The target is an NADPH-dependent FMN reductase-like domain-containing protein from Actinomycetes.

Target sequence: MRTLLVLHHSPTPRLRSLLDAVLAGAQHEDLPPLEVHVVEALQVTIDDFLSADGYLLGTPANFGYMSGAMKHAFDSTYDDTRGKVSRRPYSFWIHGRSDTTGARRSLESITTGLEWRLAAQPVEILRVESDEQREALTELGGTMAALVADLG

Starting minibinder sequence: MVEFFRLEVRQEGNNLIITIVPLGDTITRSEFIDGALQAMKEAREKGIDINELVFEVKRKKRKR

Structure prediction before any mutation:
Amino acid sequence: MRTLLVLHHSPTPRLRSLLDAVLAGAQHEDLPPLEVHVVEALQVTIDDFLSADGYLLGTPANFGYMSGAMKHAFDSTYDDTRGKVSRRPYSFWIHGRSDTTGARRSLESITTGLEWRLAAQPVEILRVESDEQREALTELGGTMAALVADLG
Amino acid sequence: MVEFFRLEVRQEGNNLIITIVPLGDTITRSEFIDGALQAMKEAREKGIDINELVFEVKRKKRKR
């Protein structure tokens, strides 16, 4: 059975609601057997990264950068994971008030170092999400889950 | 054939992009999941390495 790690920092009700939209897709009943391992950034372990077949990352854009919790997750595990998780598929979603570019660039820099491959179009949301953006989050979750489940 | 979707393939730089395009104005989540799984099945049948693909969804409401 394959594992999708959904690694997120969602400390507010809005961010939790966006995570719920992603999980509605990733945990959809029509998917083949898949473990969806949902982990808050401050709780992630090296083994969570090593054991997953794919990754879906969620962060607010705080001051234009990824959250400190997400940065810490990577900083505290990078030396023990780099080179061991190459070419695994990933994607992400970002929510910010005014600009998500810095958070996106930070994620891209880190995932390039981990040699992960982008496997689905990410979703970046400013301010209040539209209905279309909520559906895009669900579609992102479902696409990543379907892809990881199919890696056999 | 899945009547709720069509698939488009294009190249952007070094990535192959598979776009799932809903044929109607709305699509259920079950229909979307079925389409994504079918797209991956078709890619494998054509010998395309799914590990080199990027997936996206293009909505019908998007105006030209």

All structures and binding outcomes here are computed predictions, and none has been checked by experiment.

## Trial 1: I50Q

Binder loop residue I50 only grazes the target's R117 and D150, so what does I50Q do?

The modelled interaction stays about the same, and the starting sequence remains the working design. Q50 makes a backbone hydrogen bond to target R117, which apparently adds little.

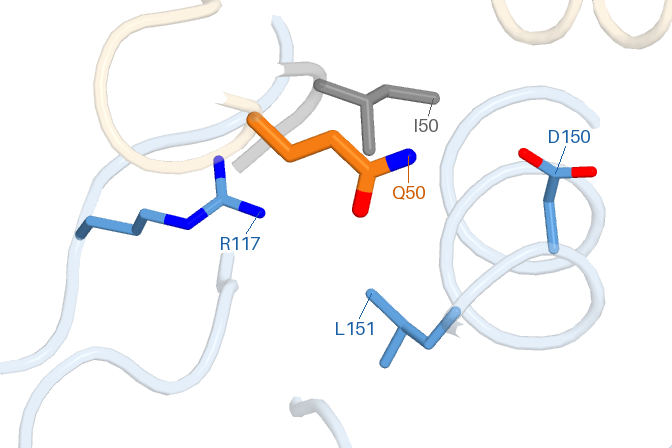
I50Q is shown with the old side chain in gray, the new one in orange, and target R117, D150 and L151 in blue. Throughout, dashed lines are the polar contacts of just the one model drawn; some don't hold up in repeat predictions, and the text doesn't count them.

## Trial 2: F32Y and V54F

The binder's helix residue F32 rests against target E139, and its strand residue V54 against target A120. What comes of making F32Y and V54F together?

Predicted binding hardly moves, and the pair is dropped. Y32 adds a hydrogen bond to target T143 and F54 spreads across target L118 to Q121, but binder R29 loses its salt bridge to target E135. Gains and losses may cancel.

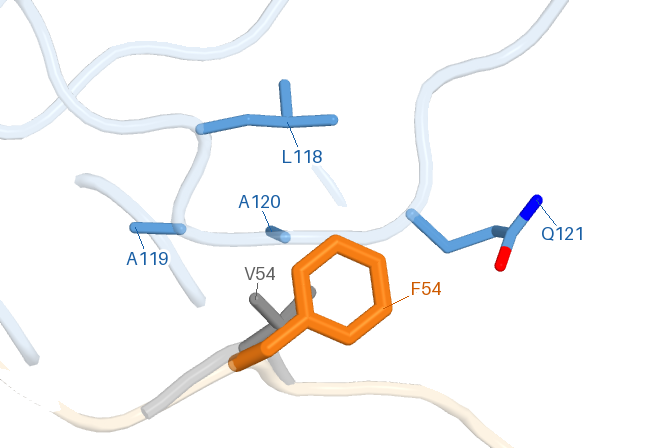
V54F is shown beside target L118, A119, A120 and Q121.

## Trial 3: F55S

Binder strand residue F55 pairs its backbone with target A119 and Q121 and lies against T143 and L147. How does F55S fare?

The modelled interaction gets much weaker, with no reliable placement of the binder. Serine can make the same backbone hydrogen bonds, so the likely loss is the large nonpolar ring against target L147.

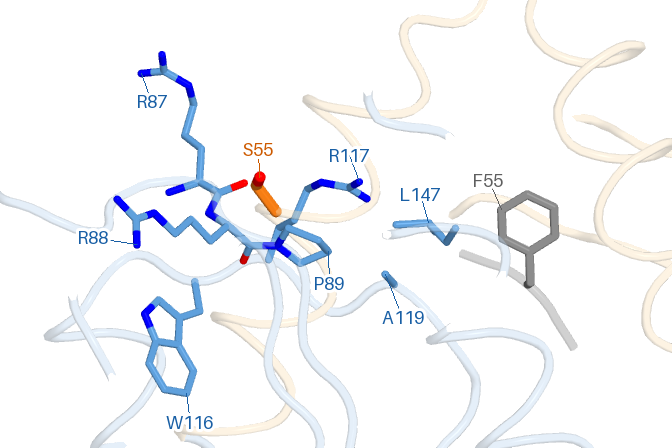
F55S is laid onto the earlier design's pose, near target R87, R117, A119 and L147.

## Trial 4: F32D

What happens when F32D replaces the binder ring that rests on target E139?

Predicted binding weakens sharply, and no dependable pose emerges. Aspartate removes a broad packing surface and brings a negative charge near the target's glutamate, and both probably hurt.

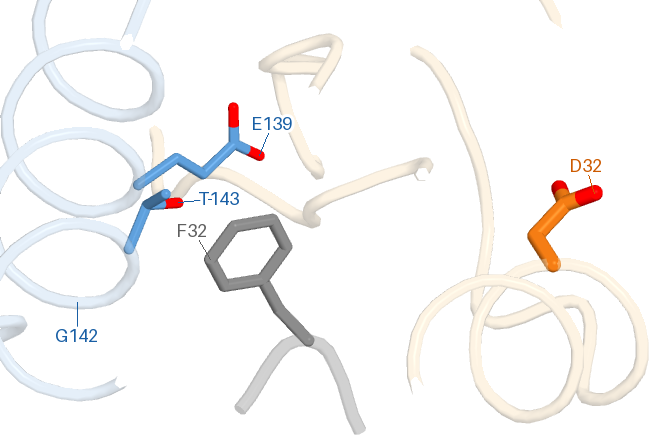
F32D is laid onto the earlier design's pose, beside target E139, G142 and T143.

## Trial 5: I33R

On the binder's helix, I33 nestles among target H28, D30, L31 and G142. What is the effect of I33R?

The modelled interaction gets weaker, and the binder's position becomes uncertain. Arginine could in principle pair with target D30, but this spot seems better suited to a compact hydrophobic side chain.

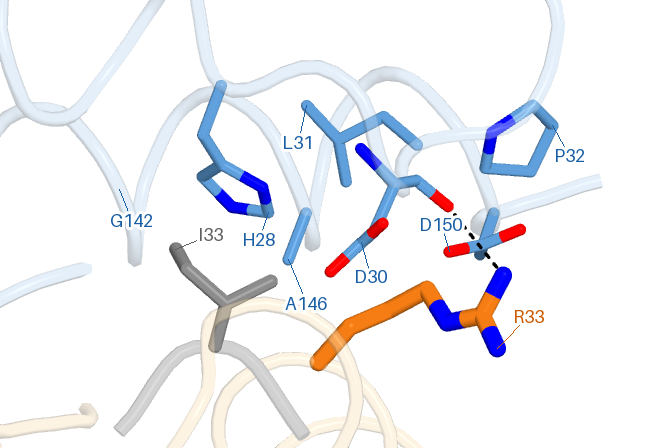
I33R is shown among target residues including H28, D30, L31 and G142.

## Trial 6: N51D

Binder loop residue N51 leans on target R117 and makes a backbone hydrogen bond to it. What does N51D change?

The modelled interaction becomes much stronger, and N51D enters the working design. D51 keeps the hydrogen bond and adds a salt bridge to R117, a plausible benefit of adding charge without adding bulk. Elsewhere, binder V54 gains contact with target L118 and Q121, and binder R59 pairs with target E135, while binder L53 loses its backbone bond to R117.

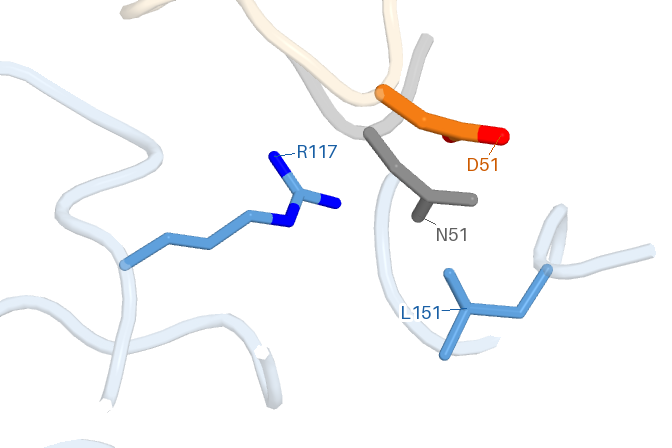
N51D is shown beside target R117 and L151.

## Trial 7: N15V

N15, on the binder's second strand, just brushes target Q121. Does N15V make a difference?

Predicted binding is essentially unchanged, so the working design keeps N15. V15 has no lasting contact with the target, which suggests a peripheral position, although binder V57 now reaches target T143.

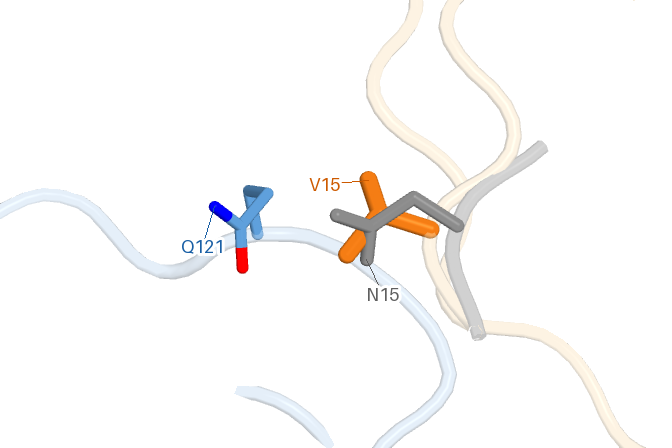
N15V is shown near target Q121.

## Trial 8: M40S and E56I

The binder's helix residue M40 covers target A146, L147 and D150, while its strand residue E56 touches target Q121. What follows from M40S with E56I?

The result is a much weaker modelled interaction. S40 trades methionine's packing for a hydrogen bond to target D150, I56 scarcely reaches Q121, and binder V54 loses its own contact there. Uncovering the target's nonpolar patch is a likely cost, but neither replacement is tested alone.

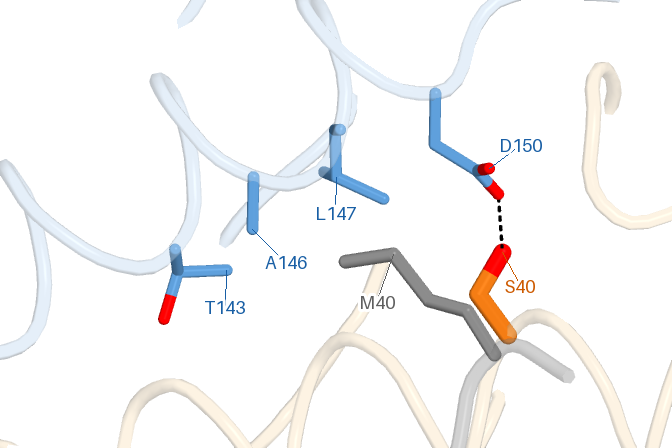
M40S is shown with target T143, A146, L147 and D150.

## Trial 9: N15I and F55S

Binder N15 skims target Q121, and binder F55 sits against target L147 while pairing with the backbone of A119 and Q121. How do N15I and F55S perform together?

Predicted binding falls steeply, leaving no trustworthy pose. F55S did the same alone, so losing the ring is probably explanation enough.

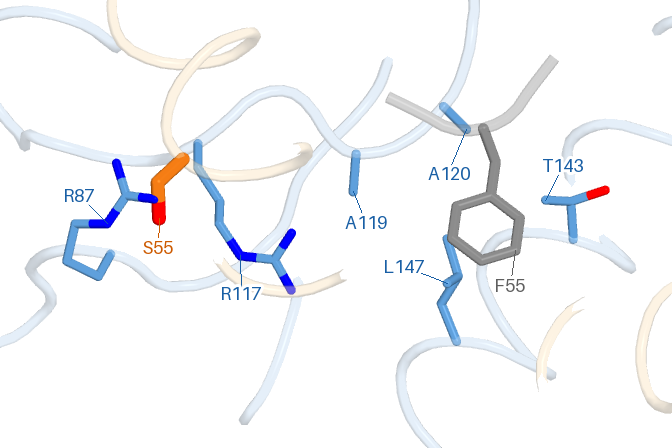
F55S is laid onto the earlier design's pose, near target A119, A120, T143 and L147.

## Trial 10: L37F

L37, on the binder's helix, touches target P32 and A146. Where does L37F lead?

It leads to a much weaker modelled interaction. F37 keeps both contacts and also reaches target L31 and D150, but binder I33 comes away from target D30, and binder D51 loses its backbone bond to target R117 as binder I50 gains one. The larger ring may nudge its neighbors out of their best fit.

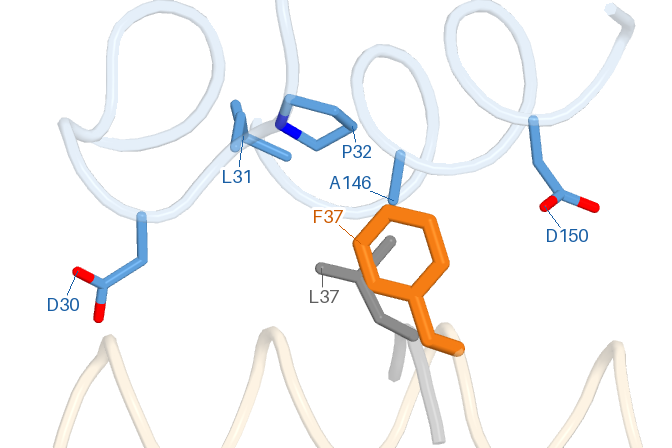
L37F is shown with target D30, L31, P32, A146 and D150.

## Trial 11: F32H

What if F32H sets a different binder ring against target E139?

The modelled interaction weakens greatly. H32 still touches E139 and adds a hydrogen bond to target T143, while binder I33 loses contact with target D30. Tyrosine also bonded to T143 with no net penalty, albeit alongside V54F, so histidine may be too small or too polar here.

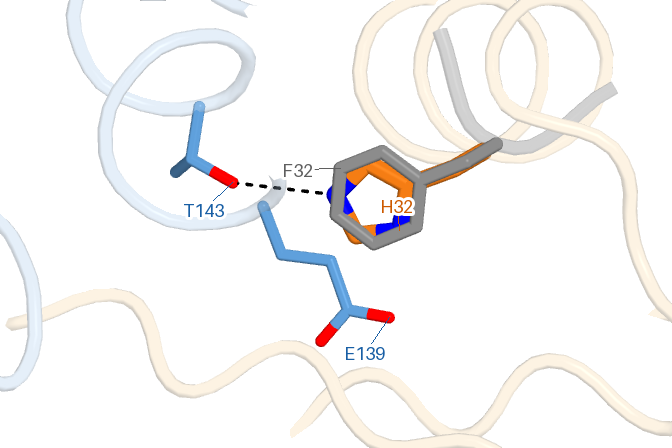
F32H is shown beside target E139 and T143.

## Trial 12: V54F

Binder V54 now lies against target L118, A120 and Q121. What does V54F do on its own?

Predicted binding gets much stronger, and V54F joins N51D in the working design. F54 spans target L118 to Q121, now including A119, and its broad face probably covers this stretch better. Binder R44 gains a hydrogen bond to the backbone of target D150, though several polar contacts go, including binder D51's salt bridge to target R117. The lack of gain in trial 2 could reflect either F32Y or the absence of N51D.

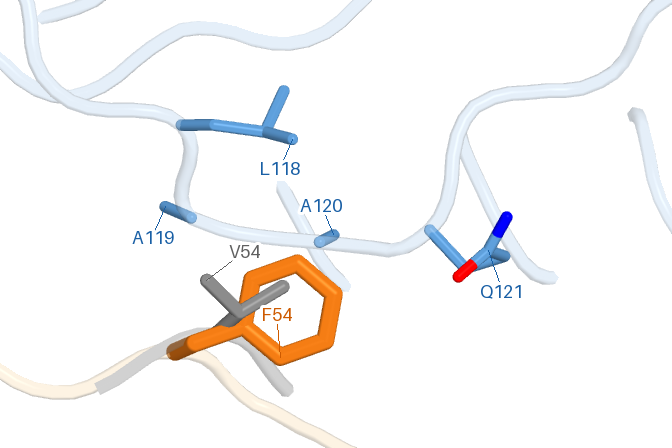
V54F is shown against target L118, A119, A120 and Q121.

## Trial 13: N14D

Binder loop residue N14 has no regular contact with the target. How does the design respond to N14D?

Its modelled interaction gets much weaker. D14 makes a backbone hydrogen bond to target R117, but the binder shifts and its E52 loses a salt bridge to that arginine. Another acid near R117 may draw the binder into a poorer arrangement.

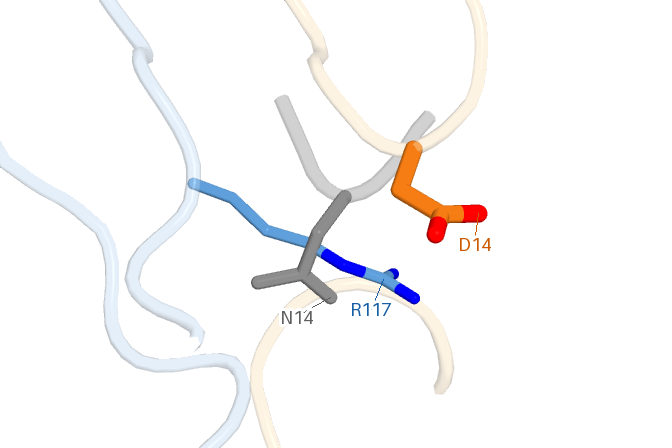
N14D is shown near target R117, with the old binder laid onto the new pose.

## Trial 14: D34P

On the binder's helix, D34 touches target D30, which is also negatively charged. What does D34P bring?

Predicted binding is far weaker, and the binder finds no convincing position. Proline removes the repulsion, but it lacks the backbone hydrogen a helix relies on and probably distorts this one.

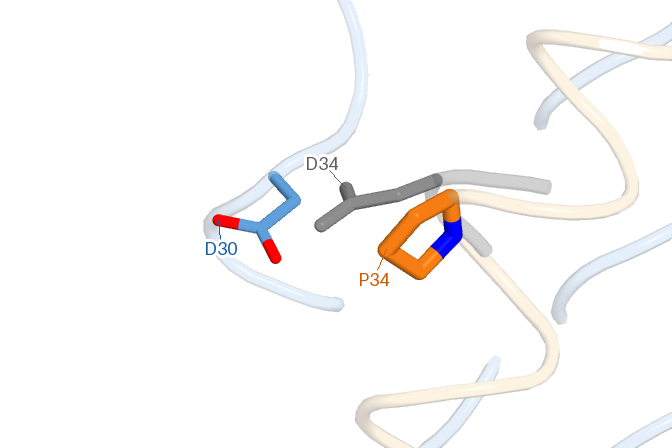
D34P is shown beside target D30.

## Trial 15: F54L

Binder F54 stretches over target L118, A119, A120 and Q121. How does F54L compare?

The modelled interaction is much weaker, with no reliable pose. Leucine may lack the flat surface that suits this site. Size alone does not explain it, since the smaller valine held a pose, perhaps because its branching favors a strand.

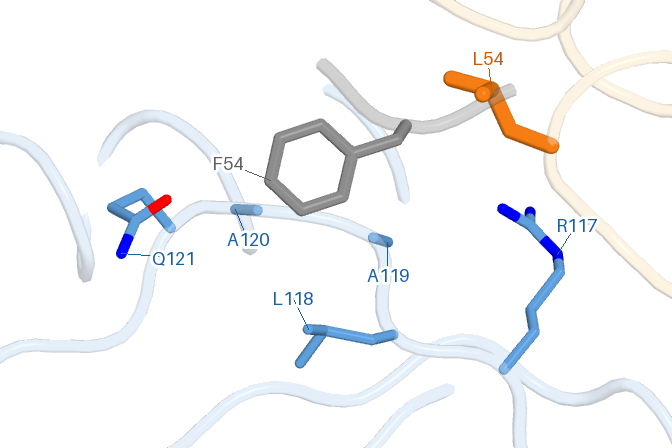
F54L is laid onto the earlier design's pose, beside target R117 to Q121.

## Trial 16: R6K and A36L

Neither R6, on the binder's first strand, nor A36, on its helix, keeps steady contact with the target. What results from R6K with A36L?

The modelled interaction gets stronger, and both replacements enter the working design. K6 stays out of contact, whereas L36 reaches target T143 and A146, taking over the latter from binder L37. Binder S30 also gains a hydrogen bond to target H28. Leucine may fill space that alanine left empty, but the two replacements are not tested separately.

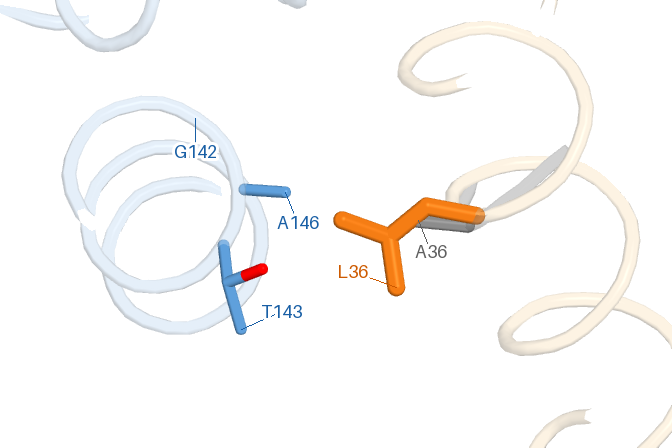
A36L is shown with target G142, T143 and A146.

## Trial 17: E56N

In the working design, binder strand residue E56 has no persistent target contact. Does E56N matter?

Predicted binding becomes much weaker and the pose is uncertain, so E56 stays. The contacts do not explain this result.

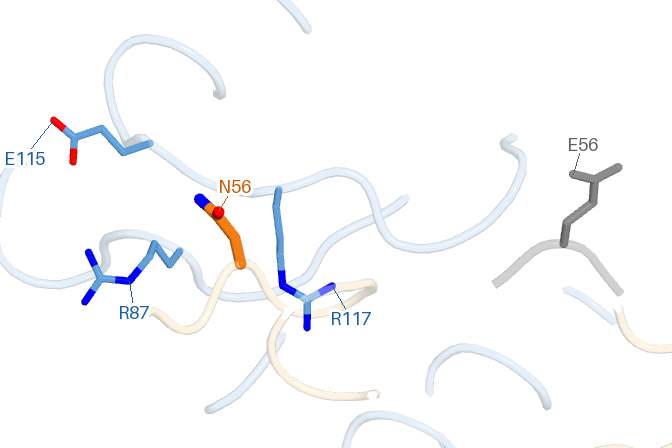
E56N is laid onto the earlier design's pose, with target R87, E115 and R117.

## What the target wants

The best design carries R6K, A36L, N51D and V54F, and its modelled interaction is much stronger than that of the starting binder.

Final sequence: MVEFFKLEVRQEGNNLIITIVPLGDTITRSEFIDGLLQAMKEAREKGIDIDELFFEVKRKKRKR

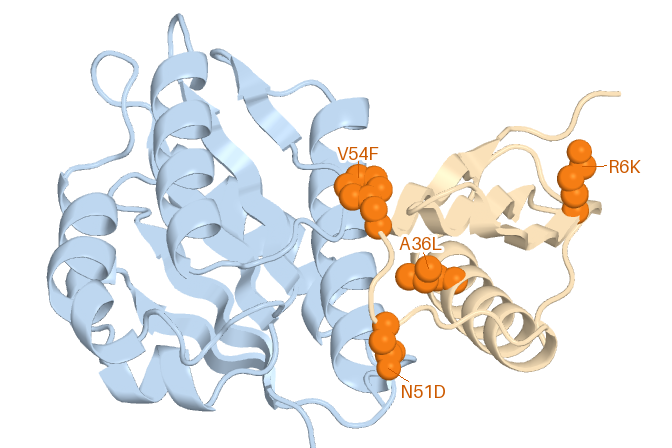
The final complex shows the target in pale blue and the binder in pale orange, with side chains that differ from the start as orange spheres.

The predictions favor a binder helix with a hydrophobic face. That means a large aromatic ring at position 32 against target E139, isoleucine at 33 between target L31 and G142, leucine at 37 on target P32, and probably leucine at 36 and methionine at 40 around target A146.

Beside the helix, they favor a binder strand that pairs with the backbone of target A119 and carries two phenylalanines: F54 across target L118 to Q121, and F55 against target T143 and L147. Charged binder residues border this core, with D51 and E52 by target R117, R44 paired with target D150, and R59 with target E135 and E139.

The predictions disfavor small polar residues at binder positions 32 and 55, and possibly 40, as well as histidine at 32, arginine at 33, proline at 34, phenylalanine at 37 and leucine at 54. N14D and E56N are also costly, so a position without steady target contact is not necessarily free to change.